Target, a DUF2294 domain-containing protein from Actinomycetota: MAIADGPLDGEALLSAITDAMIGLHERYYHRPPVTAKCQLMGDDLLACVLGSVYTDVEKTLIEIERAPIVQDNRNAFQRAMEGRFISAVETLSGRAVVLFISSHNIGPDLEVELFFFADPP

Starting binder, a nanobody (VHH): QVQLQESGGGLVQAGGSLRLSCAASGSIEDFDSLGWYRQAPGKLRELVAAIIDGSITFYADSVKGRFTISRDNAKNTVYLQMNSLKAEDTAVYYCNAANYEGGRKLDYWGQGTQVTVSS

Modelled complex:
């Protein structure tokens, strides 16, 4: 999907960011999320919800009641990935991100990425 | 500190092709994004193409199918292959590389190279 000049319009921007989130997950977890949806809330908050993100190894750890290991690993990896997520969003949107919040849930299997933009132009 | 230098611009007839090169003074392998932007007189600078995380590519609608971004990590060089050029592609083209480290954006720009498409 081609990216329009300057800030993308709402639908094109959301599609490009969704594709980037999927691609980054596939590259670094070797498994894309099964579902992904991004939405701009107001002028300044981009929310991305990713579903079915856990690998088979992580699912096994959850099944044997070692979910805290999965949680710690995901938290550490999300911190390592922060720059990549932020760079993708800034490049595609043309807007600065002033705060990034990432969270994940063990059951149901969901991950949330929140990007707070600097003041609108 | 990385320095970027564009080359390969010039005058070309509509329907022709050019390949822009962006030589970096250091490694480009670990940048979060690499991109080409352009700015025509009296217009805002616009994203033309980007490589996110080394492999995820994006293109502006106006250039999709005609332009291809690529890189050669061994030569620390980013390319923009421009085919089927149109007059509206006339602009100064800028190379960009960016990282985000420890809450700080590291953002590097080249000086620009002029592309002029004549009919």
């Amino acid at each position: 999907m081609a990216i329009a000049d300057g800030p993308l319009d709402g639908e094109a921007l959301l599609s490009a960011i969704t594709d980037a989130m999927i691609g980054l997950h596939e590259r670094y977890y070797h498994r894309p999320p099964v579902t992904a949806k991004c939405q701009l809330m107001g002028d300044d908050l981009l929310a991305c919800v990713l579903g079915s993100v856990y690998t088979d190894v992580e699912k096994t750890l959850i099944e044997i009641e070692r979910a805290p290991i999965v949680q710690d690993n995901r938290n550490a990896f999300q911190r390592a990935m922060e720059g990549r997520f932020i760079s993708a969003v800034e490049t595609l949107s043309g807007r600065a991100v002033v705060l990034f919040i990432s969270s994940h849930n063990i059951g149901p299997d969901l991950e949330v990425e929140l990007f707070f933009f600097a003041d609108p132009p | 500190q990385v320095q970027l230098q564009e080359s390969g611009g010039g005058l070309v007839q509509a329907g022709g092709s050019l390949r822009l090169s962006c030589a970096a003074s250091g490694s480009i392998e670990d940048f979060d994004s690499l991109g080409w932007y352009r700015q025509a007189p009296g217009k805002l600078r616009e994203l033309v193409a980007a490589i996110i995380d080394g492999s995820i590519t994006f293109y502006a609608d106006s250039v999709k199918g005609r332009f291809t971004i690529s890189r050669d990590n061994a030569k620390n060089t980013v390319y923009l292959q421009m085919n089927s050029l149109k007059a509206e592609d006339t602009a100064v083209y800028y190379c960009n590389a960016a990282n985000y480290e420890g809450g700080r954006k590291l953002d590097y720009w080249g000086q620009g190279t002029q592309v002029t498409v004549s009919s």

The site was mostly helical. On the target, one stretch ran from Ala16 to Arg27 and another from Glu82 to Leu92, with loop residues Ile3 and Asp5 to Leu8 also contributing. It mixed small and hydrophobic side chains with charged ones.

All structures and binding effects here were computed, and only experiments could confirm them. Residues are numbered sequentially along each chain, without an antibody numbering scheme. The starting nanobody, which could not be placed reliably on the target, was the first working design.

## Step 1: Asp53Asn

Asp53Asn, in the binder's CDR2, was expected to make little difference. It removed a negative charge while keeping roughly the same shape. Neither version settled into a dependable pose, so this said little about the value of that charge, and Asp53 stayed.

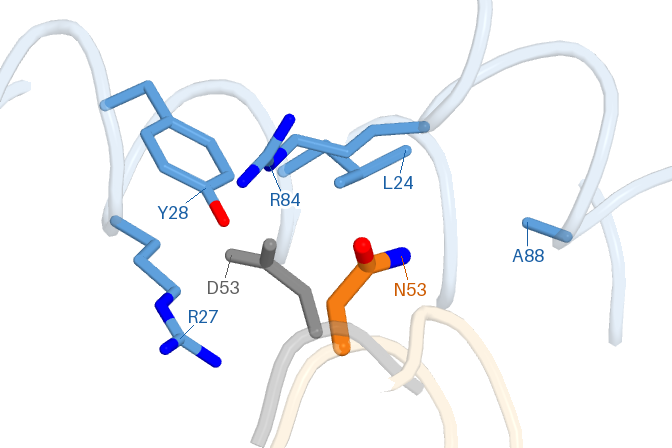
Binder edit Asp53Asn near target Arg27, Tyr28 and Arg84, with the old side chain in gray, the new one in orange and target residues in blue. In every panel, a dashed line is a polar contact in that particular model; the text goes by what most predictions agree on, which may be fewer bonds.

## Step 2: Tyr59Arg

With Tyr59Arg in CDR2, predicted binding was about the same. The long, positive arginine that replaced the aromatic ring found no consistent partner on the target. The working design did not change.

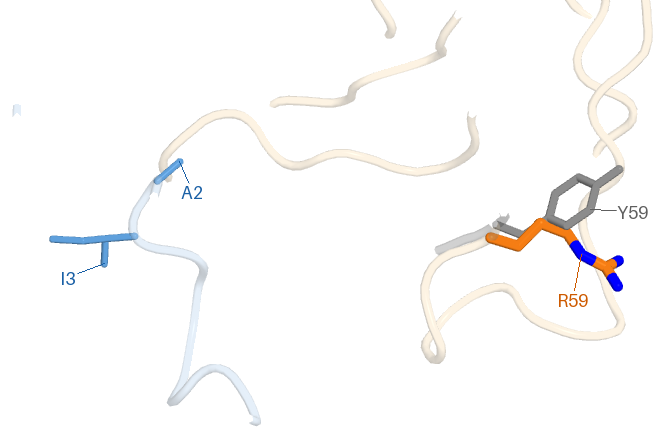
Binder edit Tyr59Arg with target Ala2 and Ile3.

## Step 3: Phe58Met

The CDR2 edit Phe58Met was expected to hurt. Methionine is hydrophobic too, but it is flexible and lacks a flat ring. With the pose uncertain before and after, no particular contact could be blamed, and Phe58 was kept.

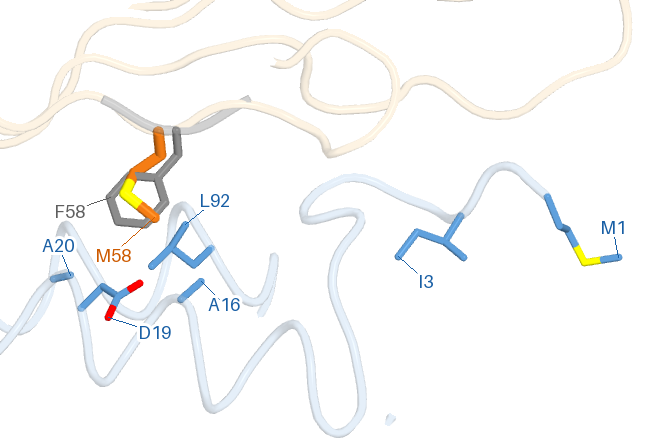
Binder edit Phe58Met with target Ala16, Ala20 and Leu92.

## Step 4: Ile56Leu, Phe58Thr and Asn99Thr

Ile56Leu and Phe58Thr in CDR2, together with Asn99Thr in CDR3, left the expected binding essentially unchanged. The nanobody still had no well-defined position on the target. The edits could have been individually neutral or could have offset one another, and none was carried forward.

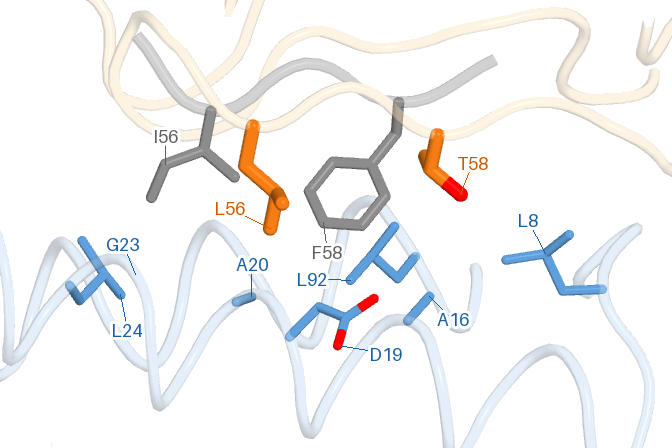
Binder edits Phe58Thr and Ile56Leu with target Leu8, Ala16, Gly23, Leu24 and Leu92.

## Step 5: Phe58Asp and Tyr59Ile

The variant with Phe58Asp and Tyr59Ile was expected to be a weaker binder. Neighbouring CDR2 rings gave way to an acid and a branched hydrophobic side chain. The pose remained too uncertain to explain the decline, and both edits were dropped.

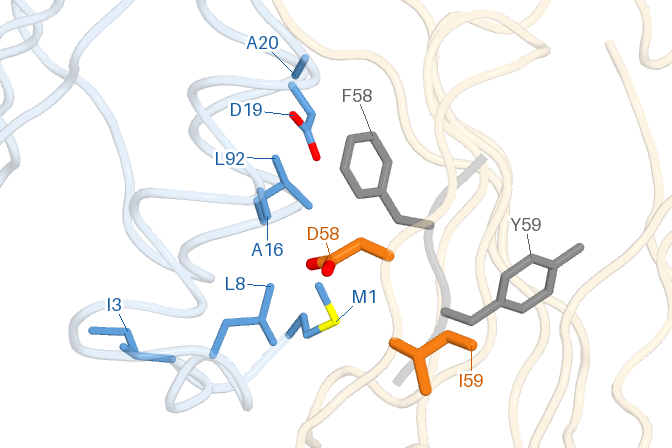
Binder edits Phe58Asp and Tyr59Ile with target Ile3, Leu8, Ala16 and Leu92.

## Step 6: Ala50Ser and Tyr100Trp

Pairing Ala50Ser in CDR2 with Tyr100Trp in CDR3 was expected to hurt. The first added a hydroxyl and the second enlarged an aromatic side chain. There were no trustworthy contacts to tell their effects apart, and the starting sequence remained the working design.

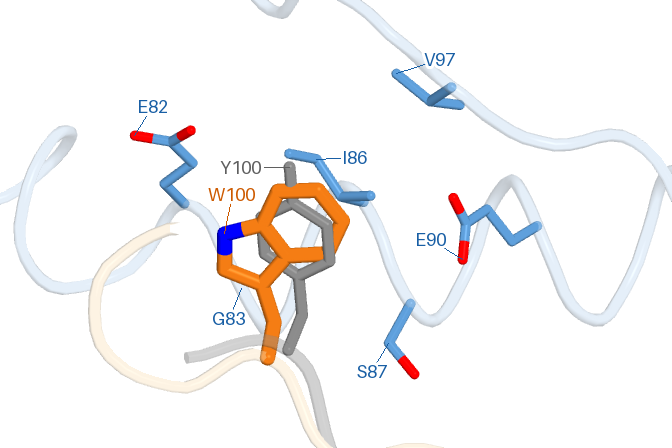
Binder edit Tyr100Trp with target Gly83, Ile86, Ser87 and Glu90.

## Step 7: Gly54Gln and Tyr59Glu

Gly54Gln and Tyr59Glu, both in CDR2, were together expected to help. The nanobody now had a pose that could be interpreted, with Gln54 resting against the target's Arg27 and Glu59 making no lasting contact.

Glutamine offers a side chain to lie along an arginine, which glycine cannot do, and it may also have restricted the loop's flexibility. Glu59 could have acted indirectly, though, so the credit belonged to the pair. Both entered the working design.

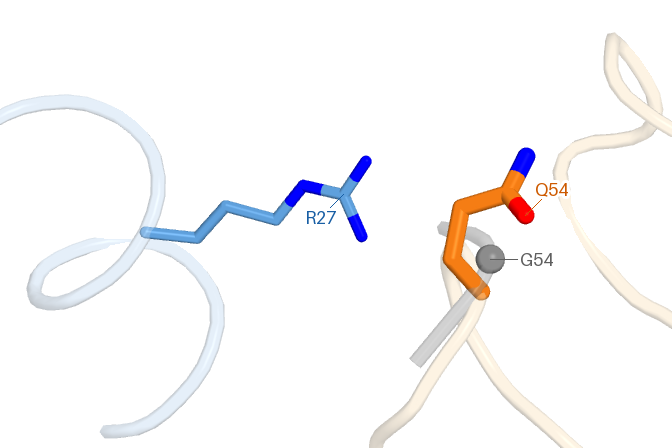
Binder edit Gly54Gln with target Arg27.

## Step 8: Ile52Phe, Ile56Val and Tyr100Phe

Adding Ile52Phe and Ile56Val in CDR2 and Tyr100Phe in CDR3 gave what was expected to be a stronger binder. Ile52 had touched the target's Ala88 and Thr91, and Phe52 extended that to Ala20 and Leu92, spanning both helical stretches. Val56 kept isoleucine's contacts with target Gly23 and Leu24, and Phe100 kept tyrosine's with Gly83 and Ile86.

Elsewhere, binder Ser33 gained a hydrogen bond to target Ser87, and Leu47 met Thr91. Packing was lost between binder Ser33, Glu46 and Asp53 and target Thr91, Gly6 and Leu24, respectively. The ring's wider reach was a plausible source of the gain, but this step did not isolate it. All three edits were kept.

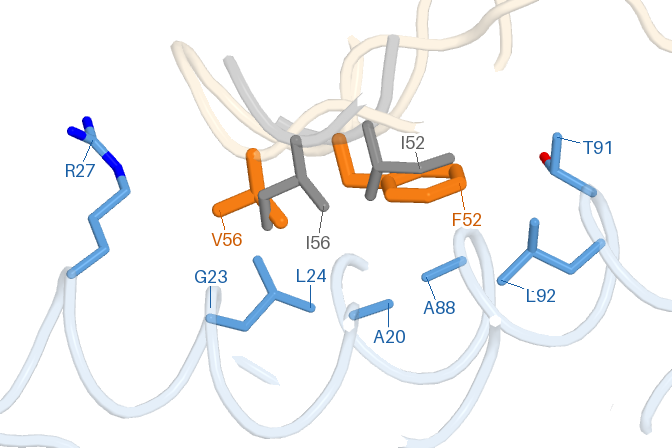
Binder edits Ile52Phe and Ile56Val with target Ala20, Gly23, Leu24, Ala88, Thr91 and Leu92.

## Step 9: Asp53Leu

Asp53Leu was expected to hurt badly. The binder's Asp53 had formed salt bridges with target Arg27 and Arg84 and a hydrogen bond to Tyr28. Leucine could do none of this and lay against Gly23 and Leu24 instead.

The pose moved, and binder Ser33 lost its hydrogen bonds to target Ser87 and Thr91. Binder Asp32 traded contact with Ser87 for a hydrogen bond to Tyr28, and Phe100 reached Arg84 and Ser87, but these did not compensate. The acid appeared to anchor this pose, a role that step 1, lacking a reliable pose, could not have revealed. Asp53 stayed.

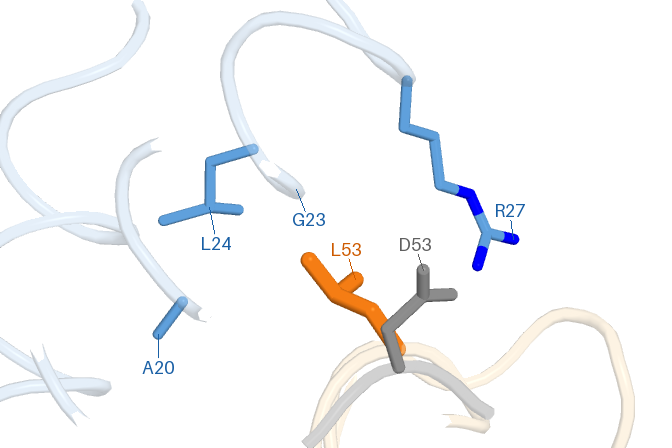
Binder edit Asp53Leu with target Gly23, Leu24 and Arg27, the old binder laid onto the new pose.

## Step 10: Ser33Gly and Ser55Gly

A weaker binder was expected from Ser33Gly in CDR1 plus Ser55Gly in CDR2. Ser33 had hydrogen-bonded to target Ser87 and Thr91, whereas Gly33 only grazed Thr91. Position 55 lost its faint contact with target Arg27.

In the altered pose, binder Leu47 left Thr91 and Leu92, and binder Asp32 came close to the similarly charged Glu90. Backbone hydrogen bonds appeared from Asp32 to target Ser87 and from Gln54 to Arg27. Losing the Ser33 hydroxyl was a likely cost, though the glycines may also have loosened the loops. Neither was kept.

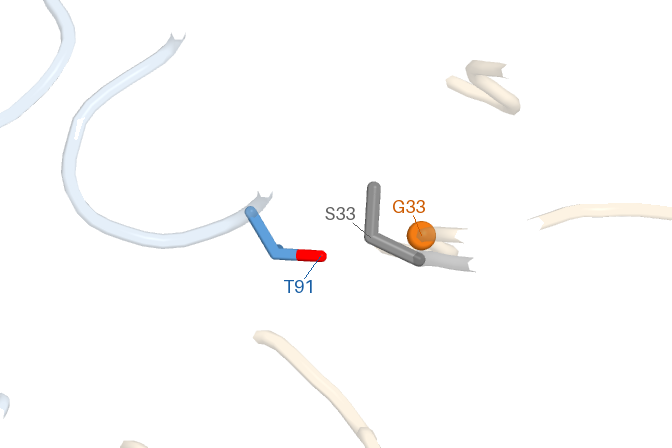
Binder edit Ser33Gly with target Thr91, the old binder laid onto the new pose.

## Step 11: Val56Arg, Phe100His and Lys105Ile

Val56Arg in CDR2, with Phe100His and Lys105Ile in CDR3, was expected to make a far weaker binder. The model could no longer place the nanobody with any confidence. Val56 had sat against target Gly23 and Leu24, Phe100 against Gly83 and Ile86, and Lys105 had just brushed Glu90. Putting charged or polar groups on those nonpolar patches may have been the problem, but the edits were not separated. All were discarded.

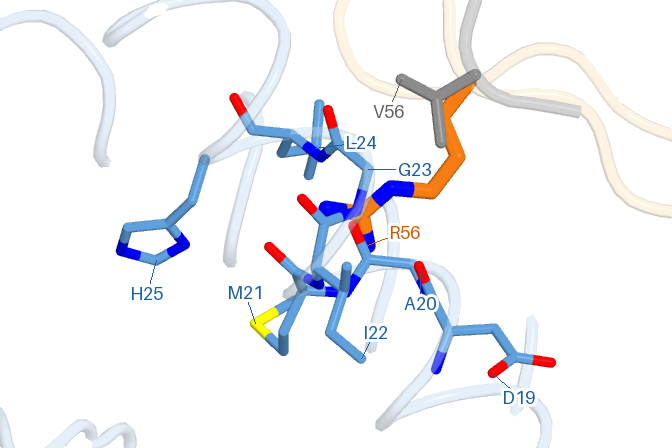
Binder edit Val56Arg with target Ala20, Gly23 and Leu24, the variant laid onto the earlier design's pose.

## Step 12: Phe52Leu

On its own, Phe52Leu was expected to hurt a great deal. Leucine still met target Ala88, Thr91 and Leu92 but fell short of Ala20. Binder Ser33 lost its bond to Ser87, and Asp53 and Gln54 stopped packing against Arg27. A new backbone hydrogen bond from binder Arg45 to target Gly6, and contact between Asp53 and Leu24, did not make up for this.

Hydrophobicity alone seemed insufficient here. The ring probably filled the space between the helical stretches and held its neighbours in place, and it was retained.

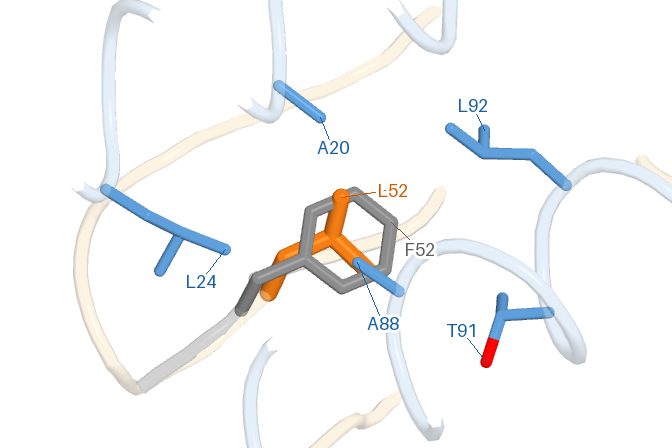
Binder edit Phe52Leu with target Ala20, Ala88, Thr91 and Leu92.

## Step 13: Phe100Tyr

Restoring tyrosine with Phe100Tyr was expected to be roughly neutral. Either ring lay against target Gly83 and Ile86, so the hydroxyl seemed to matter little. This suggested that the gain in step 8 came mainly from the CDR2 edits. The working design kept Phe100.

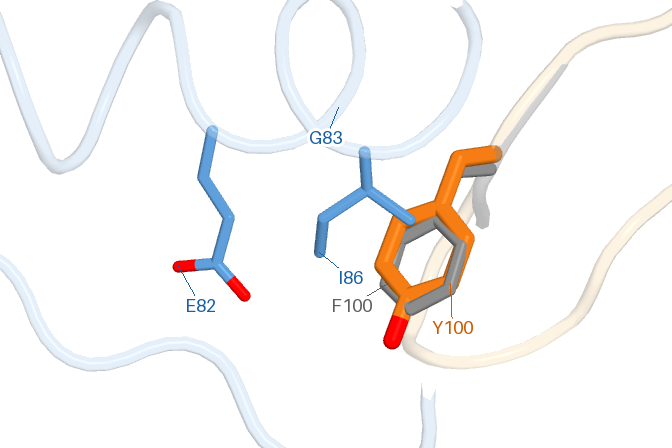
Binder edit Phe100Tyr with target Glu82, Gly83 and Ile86.

## Step 14: Lys105Ser

Lys105Ser, in CDR3, was expected to help. Despite its complementary charge, lysine had made only marginal contact with the target's Glu90, while serine formed a hydrogen bond to it. A short side chain has less freedom to lose on binding, and its hydroxyl was apparently better placed than the lysine's distant amine. Ser105 joined the working design.

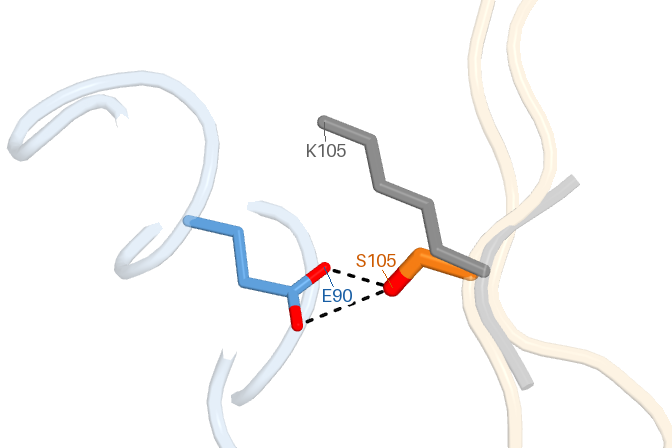
Binder edit Lys105Ser with target Glu90.

## Step 15: Asp32Val, Ser33Gly and Phe100Met

Combining Asp32Val and Ser33Gly in CDR1 with Phe100Met was expected to weaken binding sharply. Val32 still touched target Arg84 and Ser87, and Met100 still touched Gly83 and Ile86, but the pose shifted. Gly33 only skimmed Ser87, without serine's hydrogen bonds to it and Thr91.

That loss echoed step 10, although removing an acid beside Arg84 and the ring at position 100 could also have contributed. The working design was unchanged.

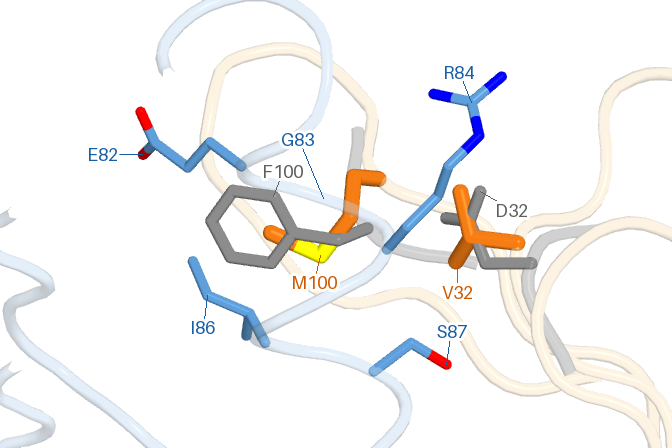
Binder edits Asp32Val and Phe100Met with target Gly83, Arg84, Ile86 and Ser87.

## Step 16: Ser33Val and Phe52Leu

The design carrying Ser33Val and Phe52Leu was expected to be a much weaker binder. Val33 sat against target Ser87 and Thr91 but had no hydroxyl to bond with them, and Leu52 reached only Ala88. Binder Gln54 left Arg27, while Asp32 gained a hydrogen bond to Ser87 and Asp53 touched Leu24.

Phe52Leu had already been very costly alone, so the valine's share was unclear. Both edits were rejected.

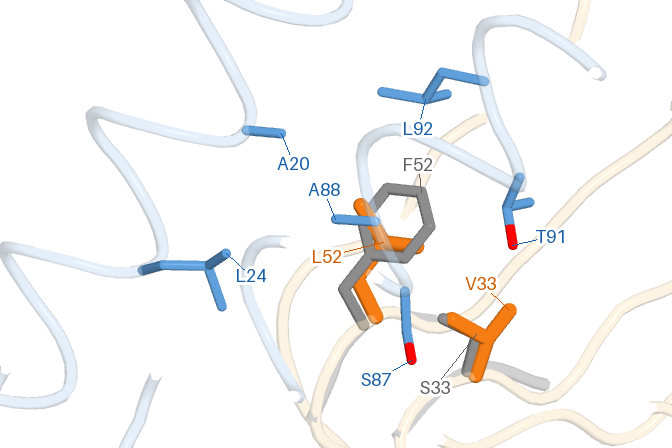
Binder edits Phe52Leu and Ser33Val with target Ala20, Ser87, Ala88, Thr91 and Leu92.

## Step 17: Ser55Asp

No real change in binding was expected from Ser55Asp. Serine had hardly reached the target's Arg27, and aspartate formed a salt bridge with it. Binder Asp53 already paired with that arginine, so a further acid may have gained only enough to offset its desolvation and the nearby negative charge. Ser55 remained.

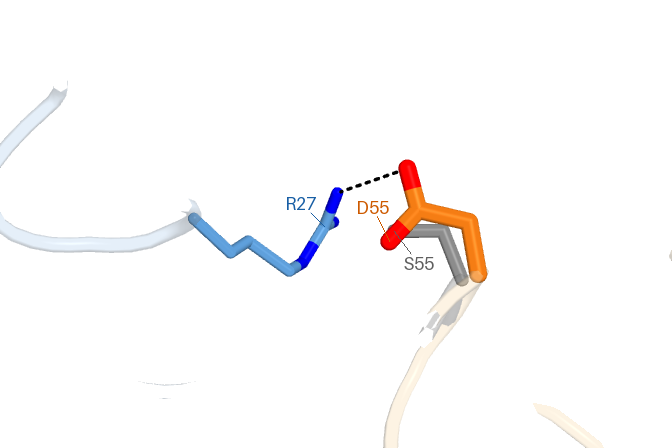
Binder edit Ser55Asp with target Arg27.

## Step 18: Phe52Trp

Phe52Trp was expected to hurt severely. Like phenylalanine, tryptophan contacted target Ala20, Ala88, Thr91 and Leu92, but the nanobody moved. Binder Asp32 and Ser33 lost their contact and hydrogen bond, respectively, with Ser87, and framework Leu44 no longer packed against target Asp5.

The larger ring probably fitted only by displacing the rest of the interface. Taken with the leucine result, this pointed to a narrow size preference, and Phe52 stayed.

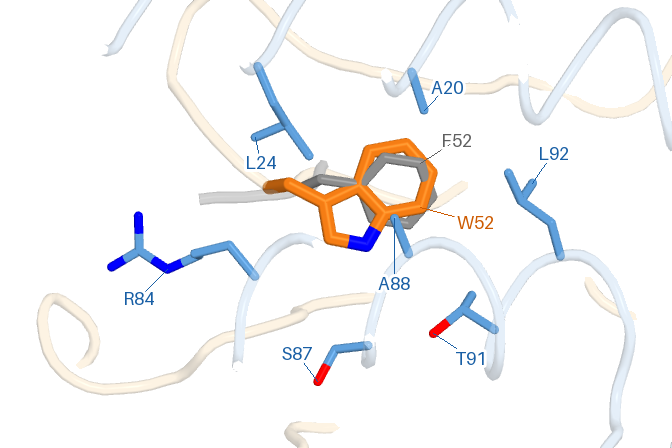
Binder edit Phe52Trp with target Ala20, Ser87, Ala88, Thr91 and Leu92.

## Step 19: Asp32Glu and Phe52Tyr

Asp32Glu with Phe52Tyr was expected to give a far weaker binder. Both edits looked conservative, yet the complex no longer had a reliable pose. Tyrosine's hydroxyl may have been unwelcome in the largely nonpolar space around target Ala20 and Leu92, or the longer acid may have fitted poorly beside Arg84 and Ser87. Neither was tested alone, and neither was kept.

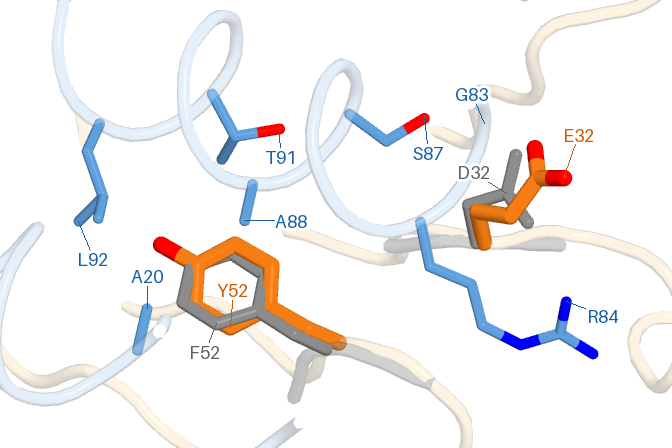
Binder edits Phe52Tyr and Asp32Glu with target Ala20, Arg84, Ser87, Ala88 and Leu92.

## The resulting design

The best design overall came from step 14: QVQLQESGGGLVQAGGSLRLSCAASGSIEDFDSLGWYRQAPGKLRELVAAIFDQSVTFEADSVKGRFTISRDNAKNTVYLQMNSLKAEDTAVYYCNAANFEGGRSLDYWGQGTQVTVSS

It carried Ile52Phe, Gly54Gln, Ile56Val, Tyr59Glu, Tyr100Phe and Lys105Ser. It was expected to be a far stronger binder than the start, although its interface was modelled with only moderate confidence.

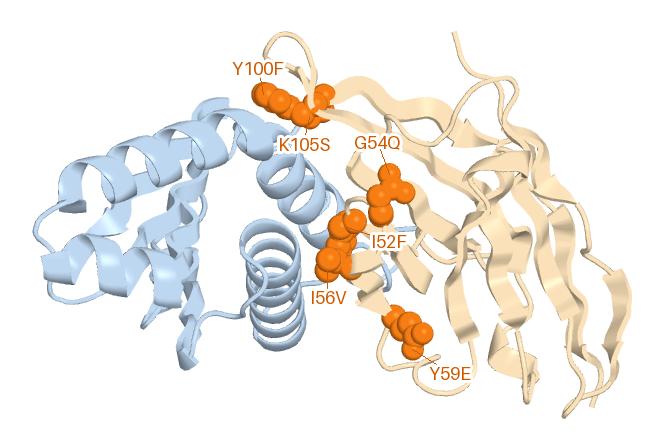
The whole final complex, with the target in pale blue, the binder in pale orange and side chains that differ from the start as orange spheres.

## What the predictions favored

The clearest preferences were in the binder's CDR2. The predictions favored phenylalanine at 52, spanning target Ala20, Ala88, Thr91 and Leu92, and aspartate at 53, pairing with Arg27 and Arg84. Around these, binder Gln54 lay along Arg27, Val56 covered Gly23 and Leu24, and Phe58 met Leu8, Ala16 and Leu92. The framework also took part, with Leu47 on target Thr91 and Leu92, and Leu44 on Ile3, Asp5 and Gly6, including a backbone hydrogen bond to Asp5.

Along the target's Gly83 to Thr91 stretch, the models favored short polar side chains beside an aromatic ring. Binder Ser105 bonded to Glu90, Ser33 bonded to Ser87 and Thr91, and Asp32 rested on Arg84 and Ser87, though positions 32 and 33 were changed only in combinations. At 100, phenylalanine or tyrosine served about equally against Gly83 and Ile86.

The predictions argued against leucine or tryptophan at 52 and leucine at 53. Less directly, they discouraged removing the hydroxyl at 33 or putting charged or polar groups on the nonpolar patches. An extra salt bridge from position 55 offered no expected benefit, so the favored approach was to preserve the fit of Phe52 and Asp53 and the hydrogen bonds around them.